# Side-chain substitutions in a minibinder against a glyoxalase-family protein

The target was a glyoxalase/bleomycin resistance/dioxygenase family protein from Pseudomonadota.

Target sequence: MNVEIKGGIDIAIKVPAHEYQQTLVFYRNTIGLKEITDKPPAIGFELGPNRLWIDEAPGLSQAEVWLELFTPDFGLAAQHIKECGITRCDTVEPLPEGFKGGWLMSPCNIVHMLREPEAW

The binder was a 63-residue miniprotein with the starting sequence: MRRRREFAELLEELGNYFVFRAEDGNYYVIREDENGEEVDEMQYLTASNASEFLYYVAERAAR

A model of the two together, with the target as the first chain:
Amino acid sequence: MNVEIKGGIDIAIKVPAHEYQQTLVFYRNTIGLKEITDKPPAIGFELGPNRLWIDEAPGLSQAEVWLELFTPDFGLAAQHIKECGITRCDTVEPLPEGFKGGWLMSPCNIVHMLREPEAW
Amino acid sequence: MRRRREFAELLEELGNYFVFRAEDGNYYVIREDENGEEVDEMQYLTASNASEFLYYVAERAAR
């Protein structure tokens, strides 16, 4: 059994409503990252080798960062994660039936998407 | 149950799939049949997750 898990590409920041617009100004204008324009309604930016998505999340009091991990075989990786005592949290957002991925929570409570690269 | 679309903002449309943002601040990805009636609905808290689902289902519907 050779489980392989590597860093992914997508990073999302879920931003409270009262901080959302100035966060957009920060990345778009102050830092000046190149904006991704082909995935509306999502608002995203190029961040080195990653894509950074800035979301308004009403109801949050503090921003959350959601990260991504890749695996060539989600079934094997999911079993490995379970055997290591890591809890899945697939209820954080809906995923399509048969999707080759799932949500997991790191020990410090950071949400991660674990998926096959072609799952989307 | 067809609830409160009259106050939702249409944000994107691909084929027969649509993304709305409703007054509750949530994003809804819906599918309409050939008669324009809603036949599926998914709710998302944020735009990026709704967008990912929209493009996922639209691509698969096209192929």

The site on the target consisted of strands bearing charged and aromatic residues, including K14, W53, D55, W66 and R115, and the loops around them. One loop carried K39, P40 and P41, another included E93 to F99, and the chain ended at W120. The binder met this surface with its strands, its helix and the loop leading into that helix.

None of these binders was made or assayed, so all structures and binding effects are predictions. Each step applied one or two substitutions to the best design so far and was judged against it.

## Step 1. A47->P and S51->T

A47->P and S51->T, both early in the binder's helix, were predicted to destabilize the complex. A47 had rested on target P41 and made a backbone hydrogen bond to target D55, while S51 had bonded to the backbone of target K39 and touched A42. The variant could not be placed reliably. Proline lacks an amide hydrogen and restricts the backbone, which may have disturbed the start of the helix, but the two effects were not separated.

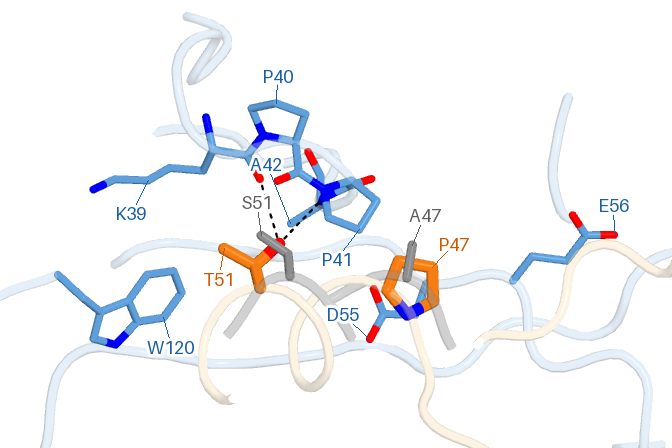
A47->P and S51->T near target K39, P41 and D55, with old side chains in gray, new ones in orange and target residues in blue. The close-ups each come from a single predicted structure, whose polar contacts are dashed; the text counts only contacts that most of the models share.

## Step 2. Y56->I and R60->D

With Y56->I and R60->D, further along the helix, predicted binding was much weaker. Y56 had lain against target P96 and W120, whereas R60 had only grazed the target's last residues. No dependable binding geometry emerged. Losing the aromatic ring was a plausible cause, although the charge reversal may also have mattered.

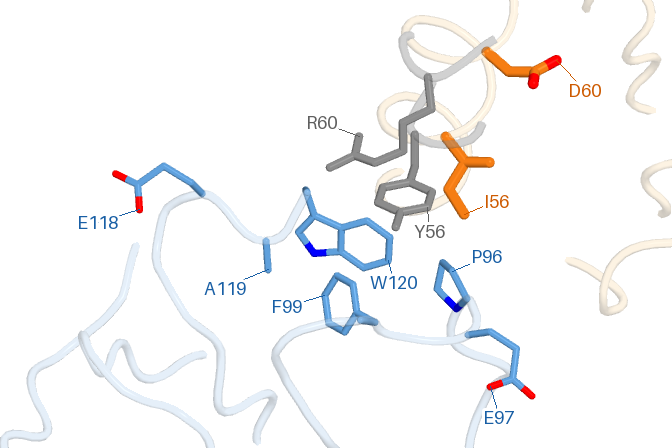
Y56->I and R60->D laid onto the earlier design's pose, near target P96, A119 and W120.

## Step 3. T46->K and S51->I

The variant with T46->K and S51->I came out far behind in the prediction. From the loop before the helix, T46 had hydrogen-bonded to target K14 and D55. The new contacts were uncertain, but lysine would have brought a positive charge near target K14, and isoleucine had no hydroxyl to offer the backbone of target K39. Either could have been costly.

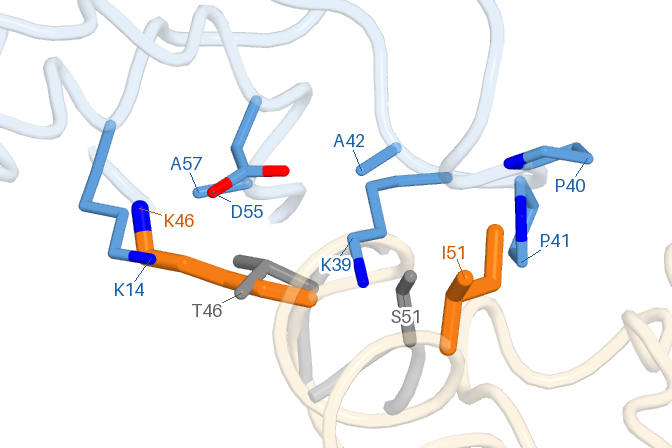
T46->K and S51->I overlaid on the earlier pose, with target K14, K39 and D55.

## Step 4. S48->K and N49->H

S48->K and N49->H, in the first turn of the helix, were predicted to destabilize the complex severely. S48 had hydrogen-bonded to target K14 and D55 while sitting against W53, and N49 had also bonded to target K14. The variant found no clear position on the target. The larger side chains may have disrupted this compact polar network.

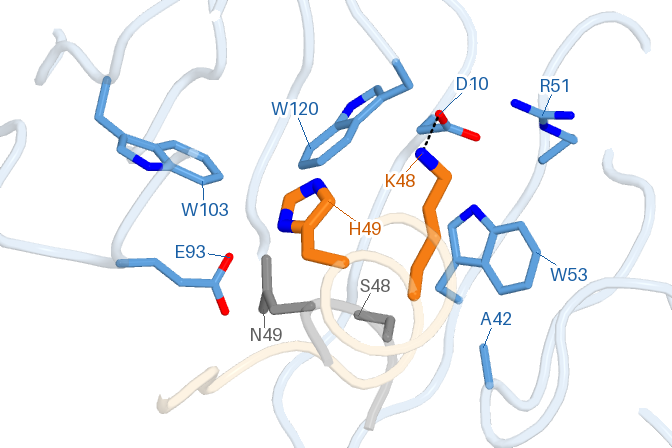
S48->K and N49->H with target W53, E93 and W103.

## Step 5. S48->D

S48->D alone made predicted binding much weaker, showing that this position was sensitive in its own right. Without a reliable model of the complex, the reason could only be inferred. Serine's small hydroxyl can both donate and accept hydrogen bonds, which suited target K14 and D55. Aspartate would have put extra bulk beside target W53 and a negative charge beside D55.

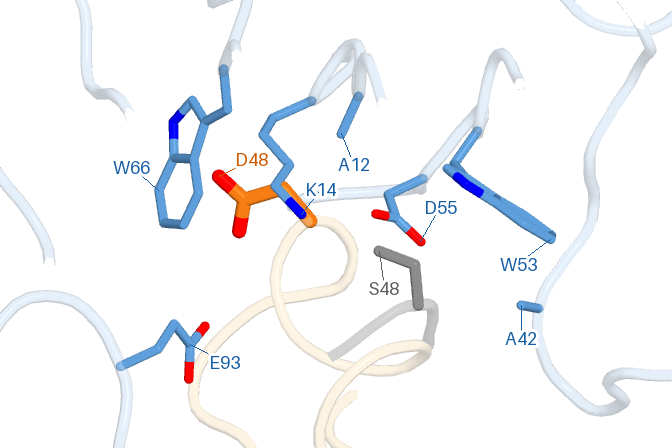
S48->D placed on the earlier pose, among target K14, W53 and D55.

## Step 6. S48->Q and S51->A

The prediction put S48->Q with S51->A far behind, so the starting sequence remained the best design so far. The binding mode was unresolved. Glutamine, though neutral and polar, may have been too long for the space by target W53 and D55. Alanine also removed the hydroxyl that had reached the backbone of target K39, so neither substitution could take sole blame.

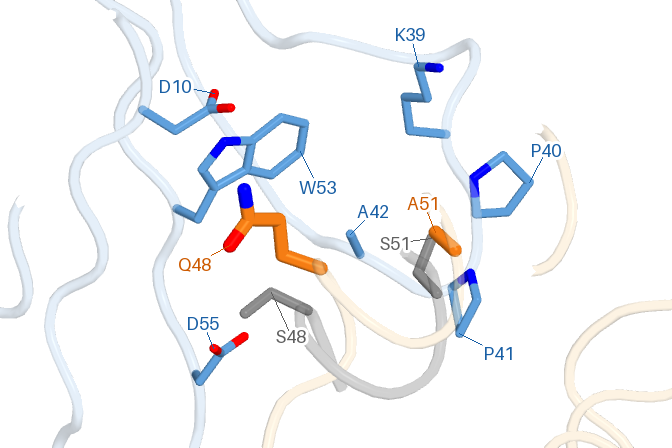
S48->Q and S51->A near target K39, W53 and D55.

## Step 7. T46->Y

T46->Y was predicted to stabilize the complex and was carried forward. Tyrosine gave up threonine's hydrogen bonds to target K14 and D55 but still lay against both, and against A57. It also reached target W66 and E93, making a backbone hydrogen bond to the latter.

Elsewhere, binder Y27 met target P41 and binder E52 formed a salt bridge with target R115, while binder A47 lost its backbone bond to target D55. The wider coverage apparently outweighed the lost hydrogen bonds.

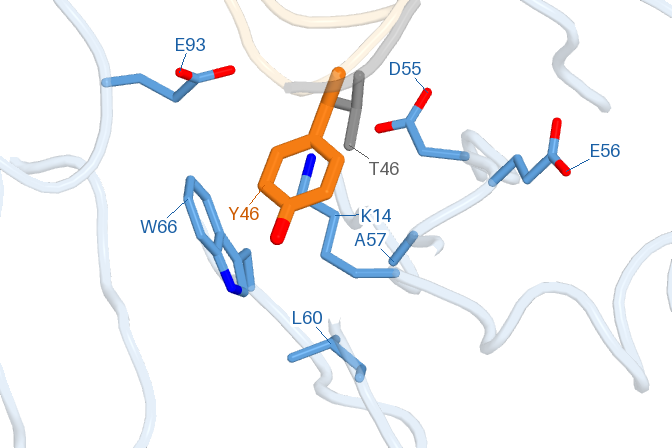
T46->Y among target K14, D55, A57, W66 and E93.

## Step 8. Y44->L and A47->I

Predicted binding was far weaker after Y44->L and A47->I. Y44, in the binder's fourth strand, had covered target E93 and P94, and A47 had sat against target P41. No trustworthy arrangement was obtained. Leucine may have been a poor replacement for a flat ring, or branched isoleucine may have crowded a spot sized for alanine.

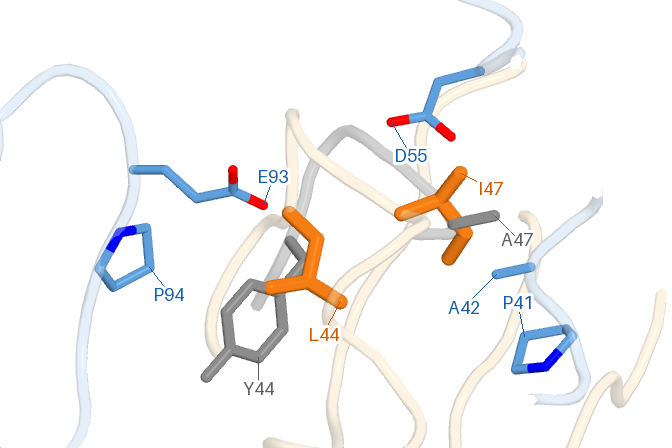
Y44->L and A47->I beside target P41, E93 and P94.

## Step 9. Y46->W and Y55->V

Y46->W together with Y55->V came out far behind in the prediction. Y46 had fitted among target K14, W66 and E93, and the helix residue Y55 had leaned on target K39. The variant's placement was uncertain. Tryptophan may have been too broad for the first site, or valine too short for the second.

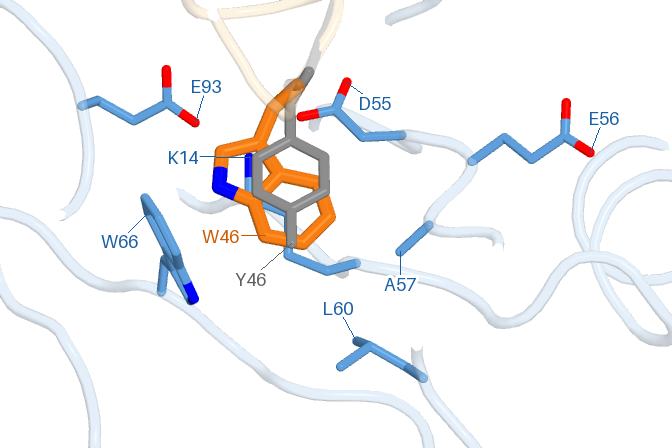
Y46->W with target K14, D55, W66 and E93.

## Step 10. Y55->M and Y56->V

The neighboring helix substitutions Y55->M and Y56->V were predicted to destabilize the complex. Methionine still touched target K39, and valine still touched target P96 and F99, although binder S51 lost contact with target A42. These contacts explained little of the decline. Perhaps the rings had covered the same partners more fully.

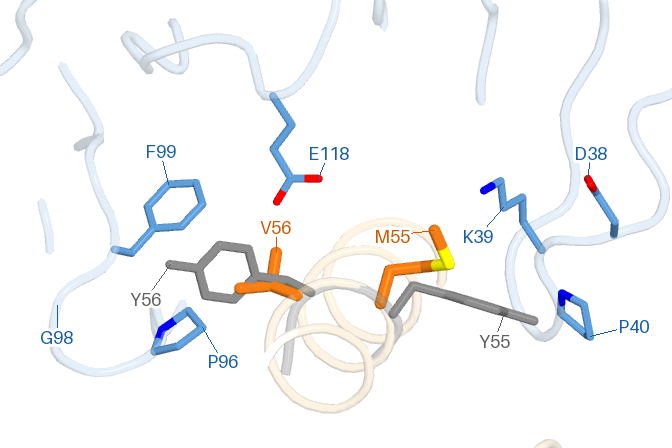
Y55->M and Y56->V facing target K39, P96 and F99.

## Step 11. Q43->R and Y55->F

Q43->R and Y55->F left predicted binding much weaker. Q43, in the fourth strand, had only brushed target E93 and P94, and phenylalanine retained the ring that had met target K39. The variant had no well-defined pose, and the old contacts did not explain so large a loss.

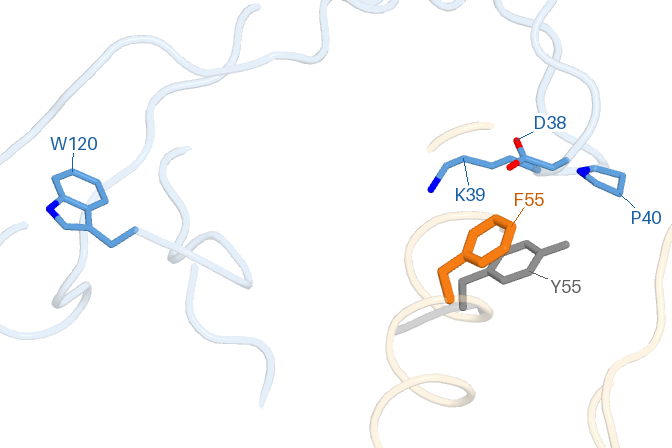
Y55->F near target D38, K39 and W120.

## Step 12. Y27->F and E52->R

Y27->F and E52->R came out about level in the prediction and were not kept. In the third strand, phenylalanine preserved the contact with target P41. In the helix, E52 had paired with target R115 while lying near the like-charged D10. Arginine reversed this, bridging to target D10 and E68 while approaching R115, and it remained against W120. On this patch of mixed charge, either sign seemed to bring both attraction and repulsion.

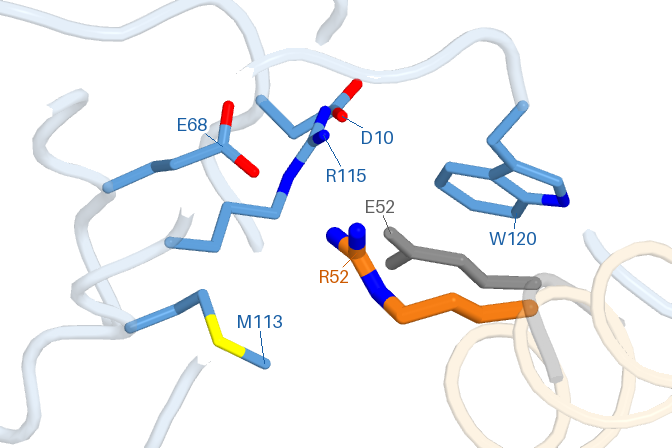
E52->R among target D10, E68, R115 and W120.

## Step 13. L11->Y and V57->L

Predicted binding was stronger with L11->Y and V57->L, and both were retained. In the first strand, L11 had touched target P41, whereas tyrosine spanned P40 and P41. In the helix, V57 had scarcely reached target P96, and the longer leucine settled against it. Both added packing against nonpolar proline rings, a likely source of the gain, though their shares were unknown.

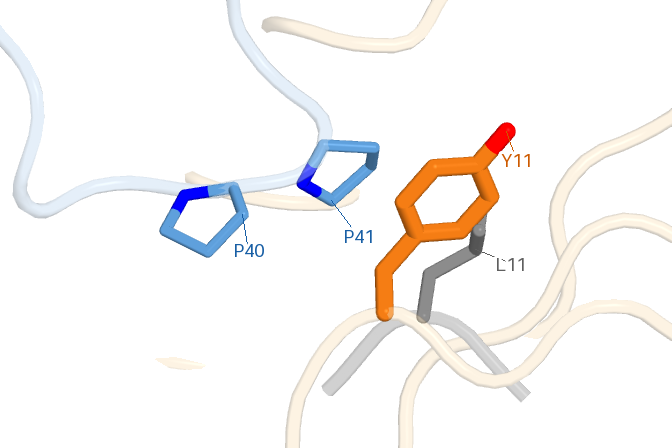
L11->Y beside target P40 and P41.

## Step 14. R4->F and E12->A

R4->F and E12->A were predicted to destabilize the complex greatly. R4, in a loop near the binder's N-terminus, had made no persistent target contact, and E12, in the first strand, had rested on target P40. The variant could not be positioned with confidence. Alanine may have lost that packing, but this hardly accounted for the size of the effect.

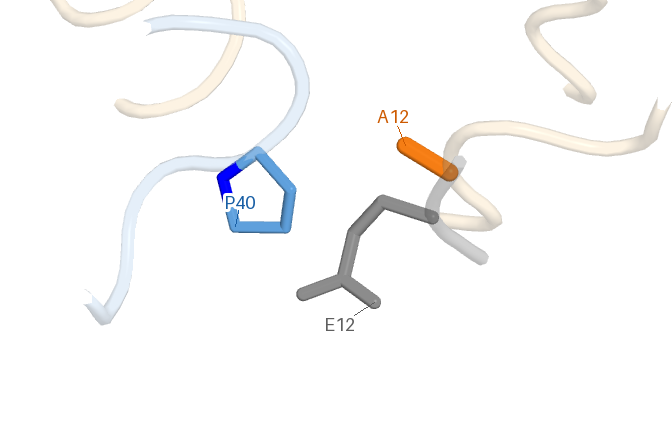
E12->A superimposed on the earlier pose, next to target P40.

## Step 15. Y11->F

Y11->F left predicted binding essentially unchanged, and tyrosine stayed. Phenylalanine covered target P40 and P41 just as tyrosine had. This suggested that the ring did the work at this position and the hydroxyl added little.

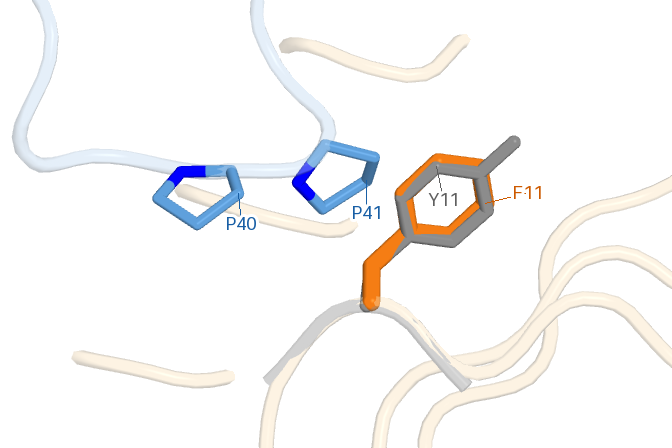
Y11->F beside target P40 and P41.

## Step 16. D40->E and S51->T

The variant with D40->E and S51->T came out ahead in the prediction and became the best design so far. Binder position 40, in the fourth strand, had no lasting target contact before or after. S51 had hydrogen-bonded to the backbone of target K39, whereas threonine bonded to the backbones of K39, P40 and A42 and nestled against K39, A42 and W120. Binder R60 also gained a hydrogen bond to the backbone of target E97.

Threonine keeps the hydroxyl and adds a methyl group, which made it the likelier contributor, although it was not isolated. In hindsight, proline was the stronger suspect in step 1.

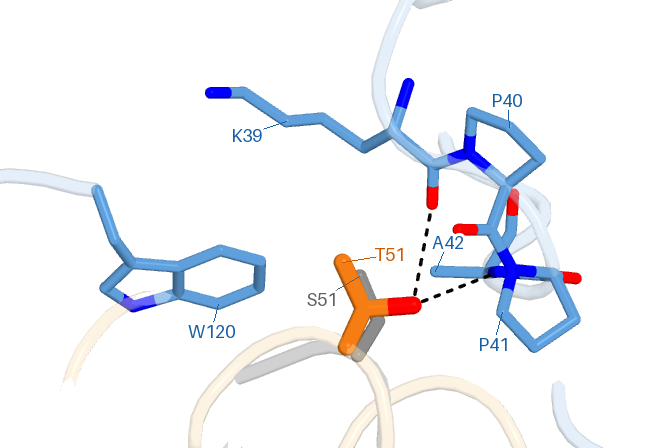
S51->T with target K39, P40, A42 and W120.

## Step 17. Y56->K

With Y56->K, predicted binding was weaker. Tyrosine had contacted target P96, F99 and E118. Lysine kept F99, touched target R115 and A119 and made a backbone hydrogen bond to W120, but it left P96 and set its charge near that of R115.

Binder E52 also lost its salt bridge to target R115, binder N49 its bond to target K14, and binder T51 its contact with target W120. New packing between binder R60 and that tryptophan apparently did not compensate.

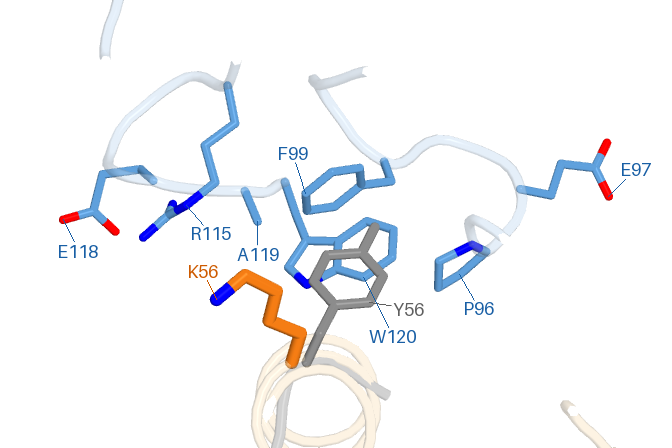
Y56->K near target P96, F99, R115 and W120.

## Step 18. Y46->V and Y56->R

Y46->V and Y56->R fell far behind in the prediction. No reliable complex was modelled. Valine was probably too short to reach target W66 and E93, while arginine removed the ring from target P96 and F99 and may have been repelled by R115. The pairing left the main cause open.

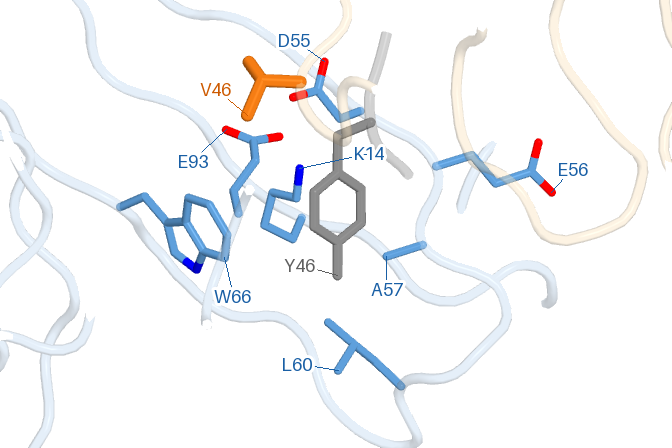
Y46->V among target K14, D55, W66 and E93.

## What the target wants from a binder

The best design overall came from step 16. It carried L11->Y, D40->E, T46->Y, S51->T and V57->L, and its predicted binding was much stronger than that of the start.

Final sequence: MRRRREFAELYEELGNYFVFRAEDGNYYVIREDENGEEVEEMQYLYASNATEFLYYLAERAAR

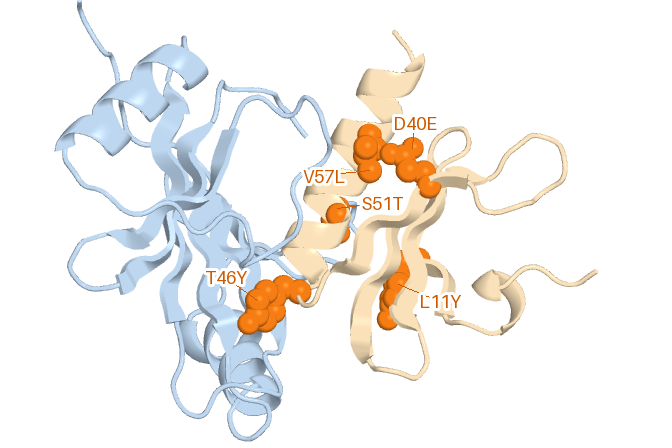
The whole final complex, with the target in pale blue, the binder in pale orange and side chains that differ from the start as orange spheres.

The predictions favored an interface centered on binder positions 46 to 51. Tyrosine at 46, reaching from target K14 and D55 to W66 and E93, was the only gain traced to a single substitution. After it, the preferred design had compact residues: alanine at 47 against target P41, serine at 48 bonded to target D55, asparagine at 49 bonded to target K14, and threonine at 51 engaging the backbone of the target's K39 loop.

Around this center, the predictions favored rings and nonpolar side chains on the target's prolines. These were tyrosine or phenylalanine at binder position 11 for P40 and P41, tyrosine at 44 for P94, and tyrosine at 56 with leucine at 57 for P96. Binder position 52 appeared to accept either charge.

The clearest things to avoid were aspartate at 48 and lysine at 56, each of which weakened predicted binding alone, probably in part by facing a like charge. Larger residues at 47 or 48, loss of the hydroxyl at 51, and replacement of binder E12, Y44, Y46 or Y55 were also disfavored, but only in paired substitutions, so those cautions were less certain.